# Shaping a minibinder for a DUF302 protein

The target, a DUF302 domain-containing protein from Chloroflexota: MFNEQVESLRSLHITHFTVEHVVVPSRYSFEEIITALEARVGVYGNWEIIPHQLAASKASWEDVSEKITPLIGESGFTTFVKMEQGLLLSLTGKPKRIVQYVLGNPMIGVMMIEEVPEAGLYIPPKLLVYEDYDRRAFVSYDRTASLLSQYQNEQLTQIAKLVDHKLDELAKAVTGNDIIATNDSGIN

The starting binder, 87 residues long: MKKKKKEEGSSGWKQAMKRAIRKAASENGVKPEDLTREQLVEMVKEFYRKHFAANGSNDISEIELEIFLKIARNIIKELKKEDEKES

The target site is mostly helical. Its Trp61, Met107, Ile108 and Met111 form a nonpolar patch under the binder's first two helices, while its Ile159 and Leu162 lie under the third. Charged target residues, including Glu62, Glu114, Glu115, Glu154 and Lys166, line the rim.

All structures and binding outcomes here are computed, not measured. Each design mutates the parent sequence, meaning the best binder so far, and is compared with it.

## The polar rim

Problem: Characterise the binding outcome of p.Glu64Asp.

Solution: Predicted binding is about unchanged. In the binder's third helix, the shorter Asp64 still touches target Leu162 and forms a salt bridge with Lys166. It gains a hydrogen bond to target His165, while binder Tyr48 and Ser61 lose their hydrogen bonds to the target. Either acid seems to serve, and Glu64 stays.

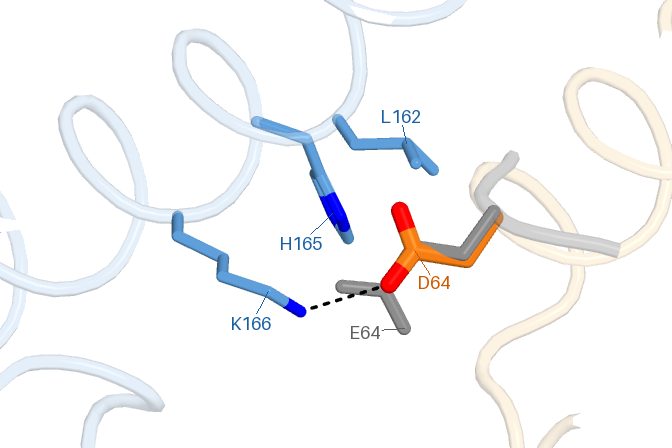
The p.Glu64Asp mutation, with the old side chain gray, the new one orange, and target Leu162, His165 and Lys166 blue. These views use one predicted model apiece and draw its polar contacts as dashes; the text counts only contacts that most of the models share.

Problem: What is the effect of p.Lys14Arg on binding?

Solution: Neutral, by prediction. Lys14, in the binder's first helix, pairs with target Glu115, and arginine's broader charged group reaches Glu114 too. The added salt bridge brings no clear benefit, perhaps because water competes for these charges. Lys14 stays.

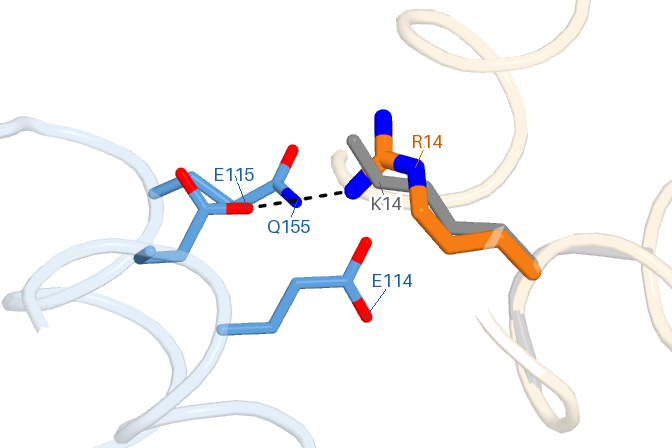
The p.Lys14Arg mutation with target Glu114, Glu115 and Gln155.

Problem: Would p.Ser57Thr make the binder better?

Solution: Probably not; modelled binding looks unchanged. This loop serine only grazes target Glu74, and threonine finds no lasting partner, so little seems at stake here. Binder Ile71 also loses contact with target Ile159. The parent sequence stands.

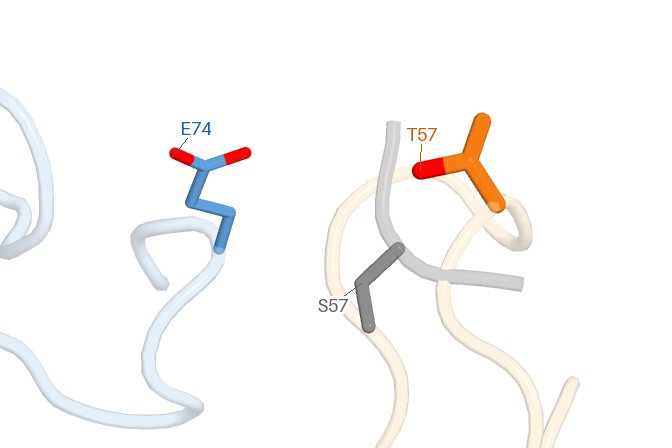
The p.Ser57Thr mutation with target Glu74.

Problem: Characterise the binding outcome of p.Lys70Phe.

Solution: Binding is expected to stay much the same. In the third helix, binder Lys70 forms a salt bridge with target Glu154 and rests against Gln158. Phenylalanine instead lies against target Glu154, Gln155 and Gln158, so wider packing may offset the lost charge pair. Lys70 is retained.

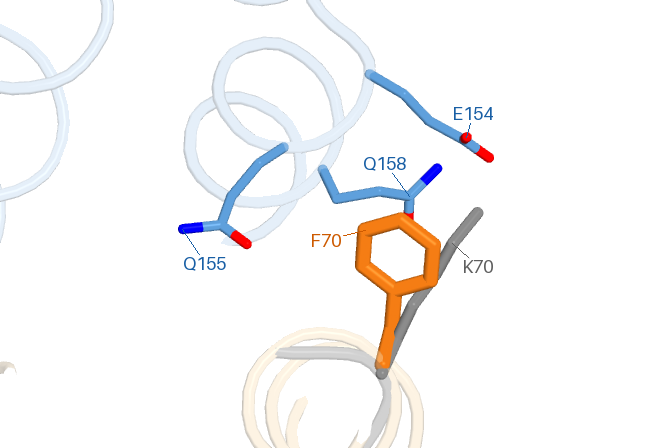
The p.Lys70Phe mutation with target Glu154, Gln155 and Gln158.

## The third helix and the loop before it

Problem: How do p.Ala54Leu and p.Glu64Leu together affect binding?

Solution: Negatively, and the predicted loss is large. In the parent sequence, loop residue Ala54 touches target Ile72, and Glu64 pairs with target Lys166. The mutant cannot be placed reliably, leaving no new contacts to examine. Loss of the acid, crowding at the loop, or both could be responsible. Neither mutation is kept.

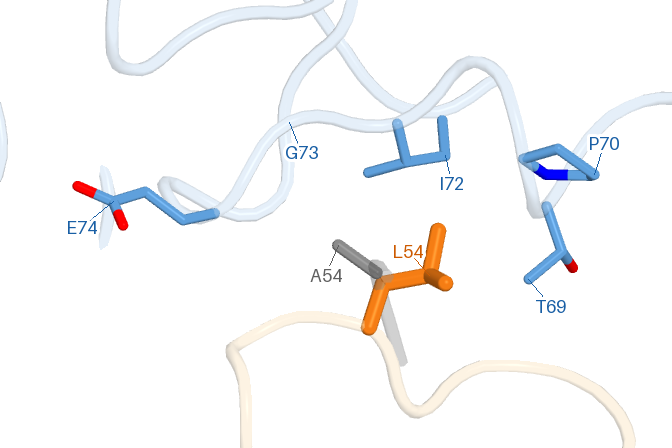
The p.Ala54Leu mutation with target Thr69, Pro70, Ile72, Gly73 and Glu74.

Problem: Would p.Ala54Val with p.Ile67Leu make the binder better?

Solution: Probably not; the prediction looks worse. Binder Val54 still touches target Ile72. Binder Leu67 keeps target Gln158 and Leu162 but trades Lys161 for Ile159. Elsewhere, binder Ile71 loses target Ile159, and binder Ser61 loses its hydrogen bond to target His165. Altered branching may disturb the fit, but neither mutation can be blamed alone. Both are dropped.

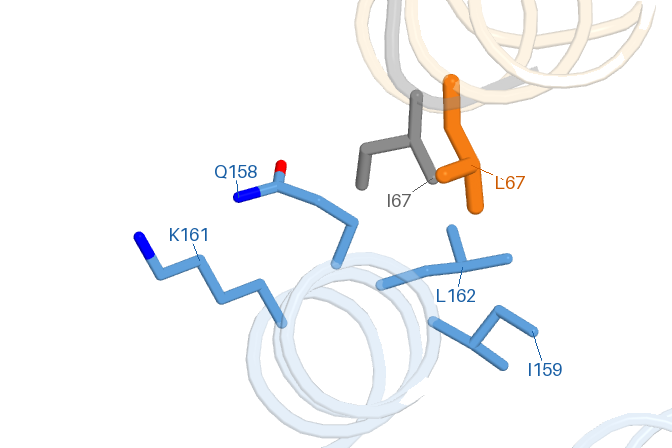
The p.Ile67Leu mutation with target Gln158, Ile159, Lys161 and Leu162.

## The surfaces around target Trp61 and Leu162

Problem: Characterise the binding outcome of p.Ser11Phe.

Solution: Predicted binding improves. Ser11, in the loop before the binder's first helix, hydrogen-bonds to target Glu114. Phenylalanine instead settles against target Trp61, Val64 and Val110, plausibly helping by shielding nonpolar surface from water. Binder Ser10 also gains a backbone-to-backbone hydrogen bond with target Trp61. This design becomes the parent sequence.

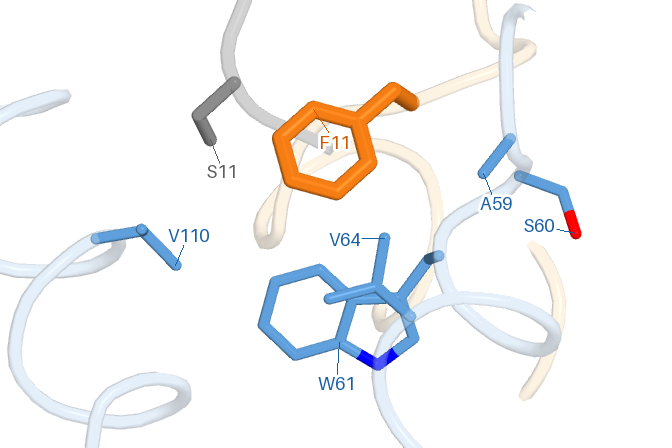
The p.Ser11Phe mutation, with the old binder overlaid on the new pose, beside target Ala59, Ser60, Trp61, Val64 and Val110.

Problem: What is the effect of p.His51Asp with p.Ala53Pro?

Solution: Negative, as modelled. His51, in the binder's second helix, hydrogen-bonds to target Trp61 and Ser65. Aspartate loses Ser65 and brings a negative charge near target Glu62. In the loop, binder Ala53 merely brushes target Thr69, whereas proline presses against Thr69 and Met107. Repulsion may outweigh that packing, though the two effects are not separated. Neither mutation is kept.

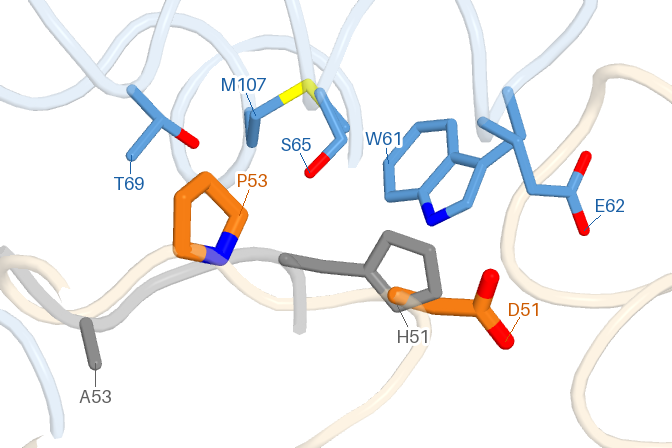
The p.His51Asp and p.Ala53Pro mutations with target Trp61, Glu62, Ser65, Thr69 and Met107.

Problem: Would p.Ile67Ser make the binder better?

Solution: Probably not; predicted binding looks far worse. Binder Ile67 fits against target Gln158, Lys161 and Leu162, whereas small, polar serine reaches only Leu162. The third helix appears to need nonpolar bulk here, since even glutamine and lysine offer carbon chains to pack against. Ile67 stays.

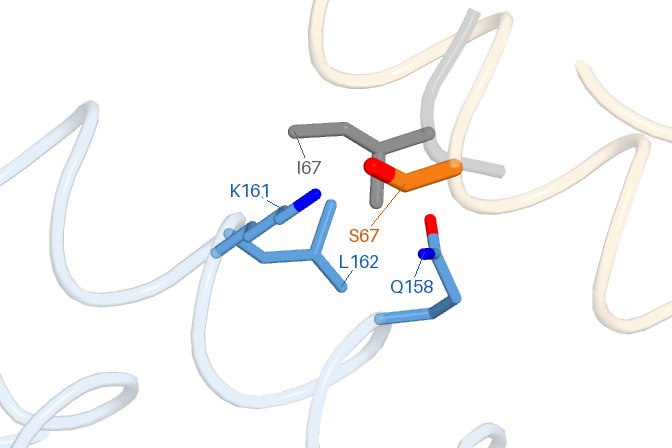
The p.Ile67Ser mutation with target Gln158, Lys161 and Leu162.

Problem: Characterise the binding outcome of p.Phe52Tyr.

Solution: Binding is predicted to be impaired. From the second helix, binder Phe52 contacts target Trp61, Met107, Ile108 and Met111. Tyrosine hydrogen-bonds to the backbone of target Met107 but loses Trp61. That bond may not repay the cost of fitting a hydroxyl into a nonpolar patch. Phe52 stays.

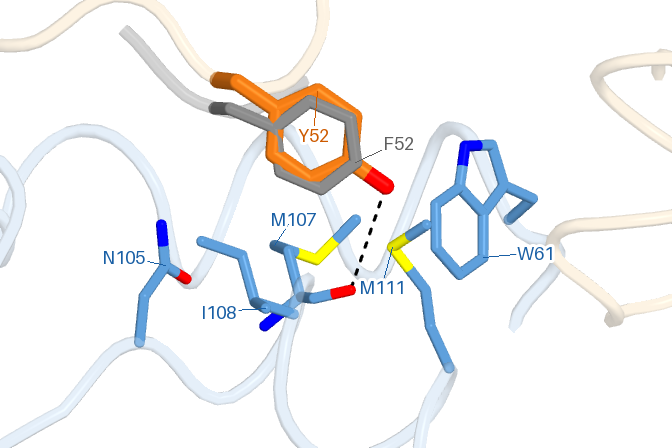
The p.Phe52Tyr mutation with target Trp61, Asn105, Met107, Ile108 and Met111.

Problem: What is the effect of p.Trp13Phe with p.Ile63Glu?

Solution: Negative, by prediction. In the first helix, the smaller Phe13 still packs against target Trp61 and Met111, but gives up tryptophan's reach to Glu115, Gln155 and Ile159. In the third helix, Glu63 keeps isoleucine's contact with target His165 and adds a hydrogen bond to it. Binder Ile71 loses target Gln158 and Ile159. Either mutation could account for the decline, and the parent sequence stands.

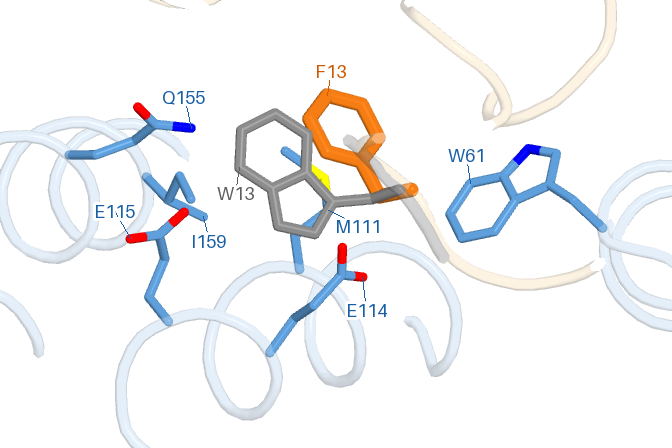
The p.Trp13Phe mutation with target Trp61, Met111, Glu114, Glu115, Gln155 and Ile159.

Problem: Would p.Asn55Ile with p.Glu64Lys make the binder better?

Solution: Probably not; the computed result is far worse. Binder Asn55, in a loop, touches target Pro70 in the parent sequence, and Glu64 pairs with target Lys166. No dependable bound arrangement emerges for the mutant. Lysine facing lysine is a plausible cause, but the loop mutation may contribute. Both are discarded.

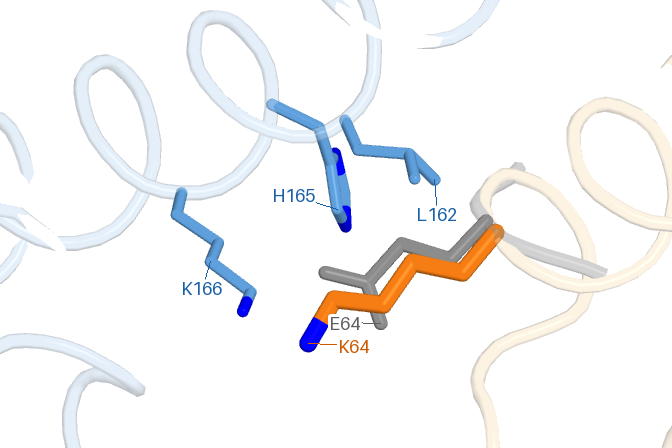
The p.Glu64Lys mutation with target Leu162, His165 and Lys166.

## Aromatic side chains and flanking loops

Problem: Characterise the binding outcome of p.Phe11His.

Solution: Predicted binding is impaired. Binder Phe11 covers target Trp61, Val64 and Val110, while histidine holds no steady contact, and binder Ser10 loses its backbone bond to target Trp61. Both histidine and serine fare worse than phenylalanine, suggesting that nonpolar character matters here. Phe11 stays.

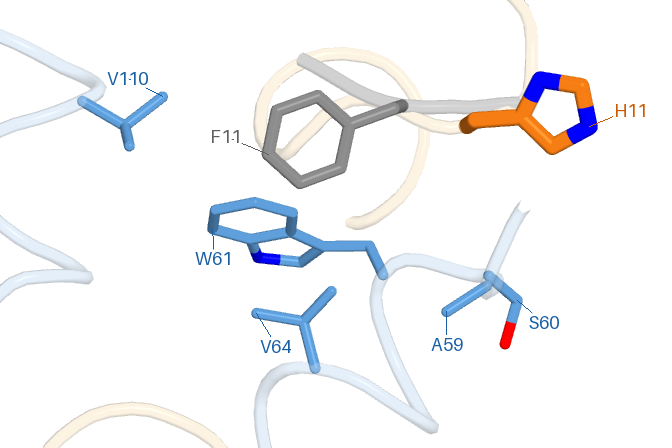
The p.Phe11His mutation with target Ala59, Ser60, Trp61, Val64 and Val110.

Problem: What is the effect of p.Trp13Phe with p.Phe68Trp?

Solution: Positive, as modelled. Binder Phe13 again reaches less of the target but keeps its Trp61 and Met111. In the third helix, binder Phe68 touches only target Leu162, while the larger Trp68 spans Leu162 and Met111. Binder Ile71 also gains target Leu162, and binder Asn74 gains target Gln155.

Since p.Trp13Phe also appears in a poorer design, the partner mutation seems to matter. A larger ring at position 68 may complement a smaller one at 13, though neither is tested alone. Both enter the parent sequence.

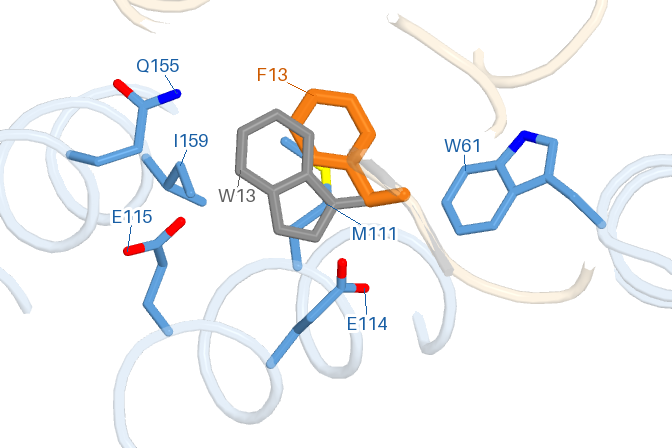
The p.Trp13Phe mutation beside target Trp61, Met111, Glu114, Glu115, Gln155 and Ile159.

Problem: Would p.Asn58Lys make the binder better?

Solution: Probably not; predicted binding looks unchanged. Binder Asn58, in a loop, has no stable partner on the target, and lysine only skims target Glu74. Opposite charges that scarcely meet probably contribute little. Asn58 stays.

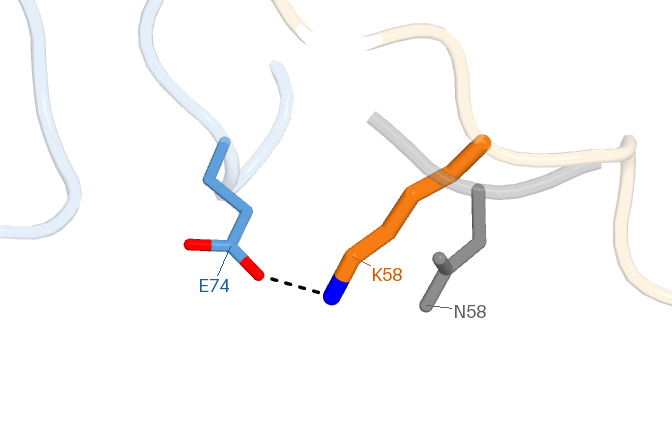
The p.Asn58Lys mutation with target Glu74.

## The whole interface

The best design carries p.Ser11Phe, p.Trp13Phe and p.Phe68Trp. Its predicted binding is far better than that of the starting binder, and its interface is modelled with confidence.

Its sequence: MKKKKKEEGSFGFKQAMKRAIRKAASENGVKPEDLTREQLVEMVKEFYRKHFAANGSNDISEIELEIWLKIARNIIKELKKEDEKES

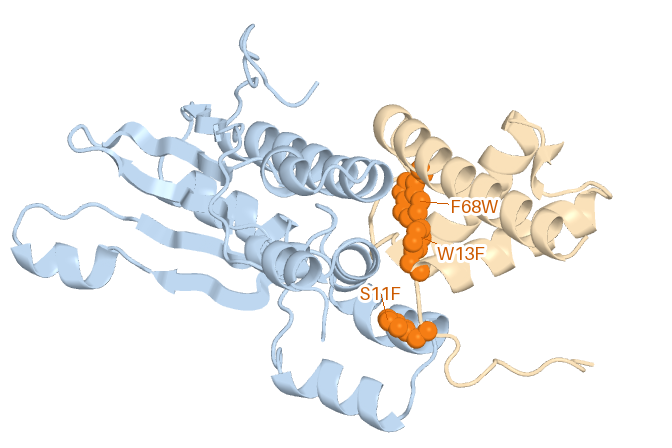
The final complex, with the target pale blue, the binder pale orange, and side chains that differ from the start as orange spheres.

The predictions favor nonpolar rings around target Trp61 and Met111: phenylalanine at binder positions 11 and 52, and Phe13 combined with Trp68. They also favor binder Ile67 against target Gln158, Lys161 and Leu162. Less certainly, because the evidence against alternatives comes from paired mutations, they favor binder His51 beside target Ser65 and either acid at binder position 64, facing target Lys166.

They argue against polar replacements at binder positions 11 and 67, a hydroxyl on the ring at 52, and probably like charges beside target Glu62 or Lys166. The changes tried at binder positions 14, 57, 58 and 70 make little predicted difference, so a close nonpolar fit looks more valuable than extra contacts at the rim.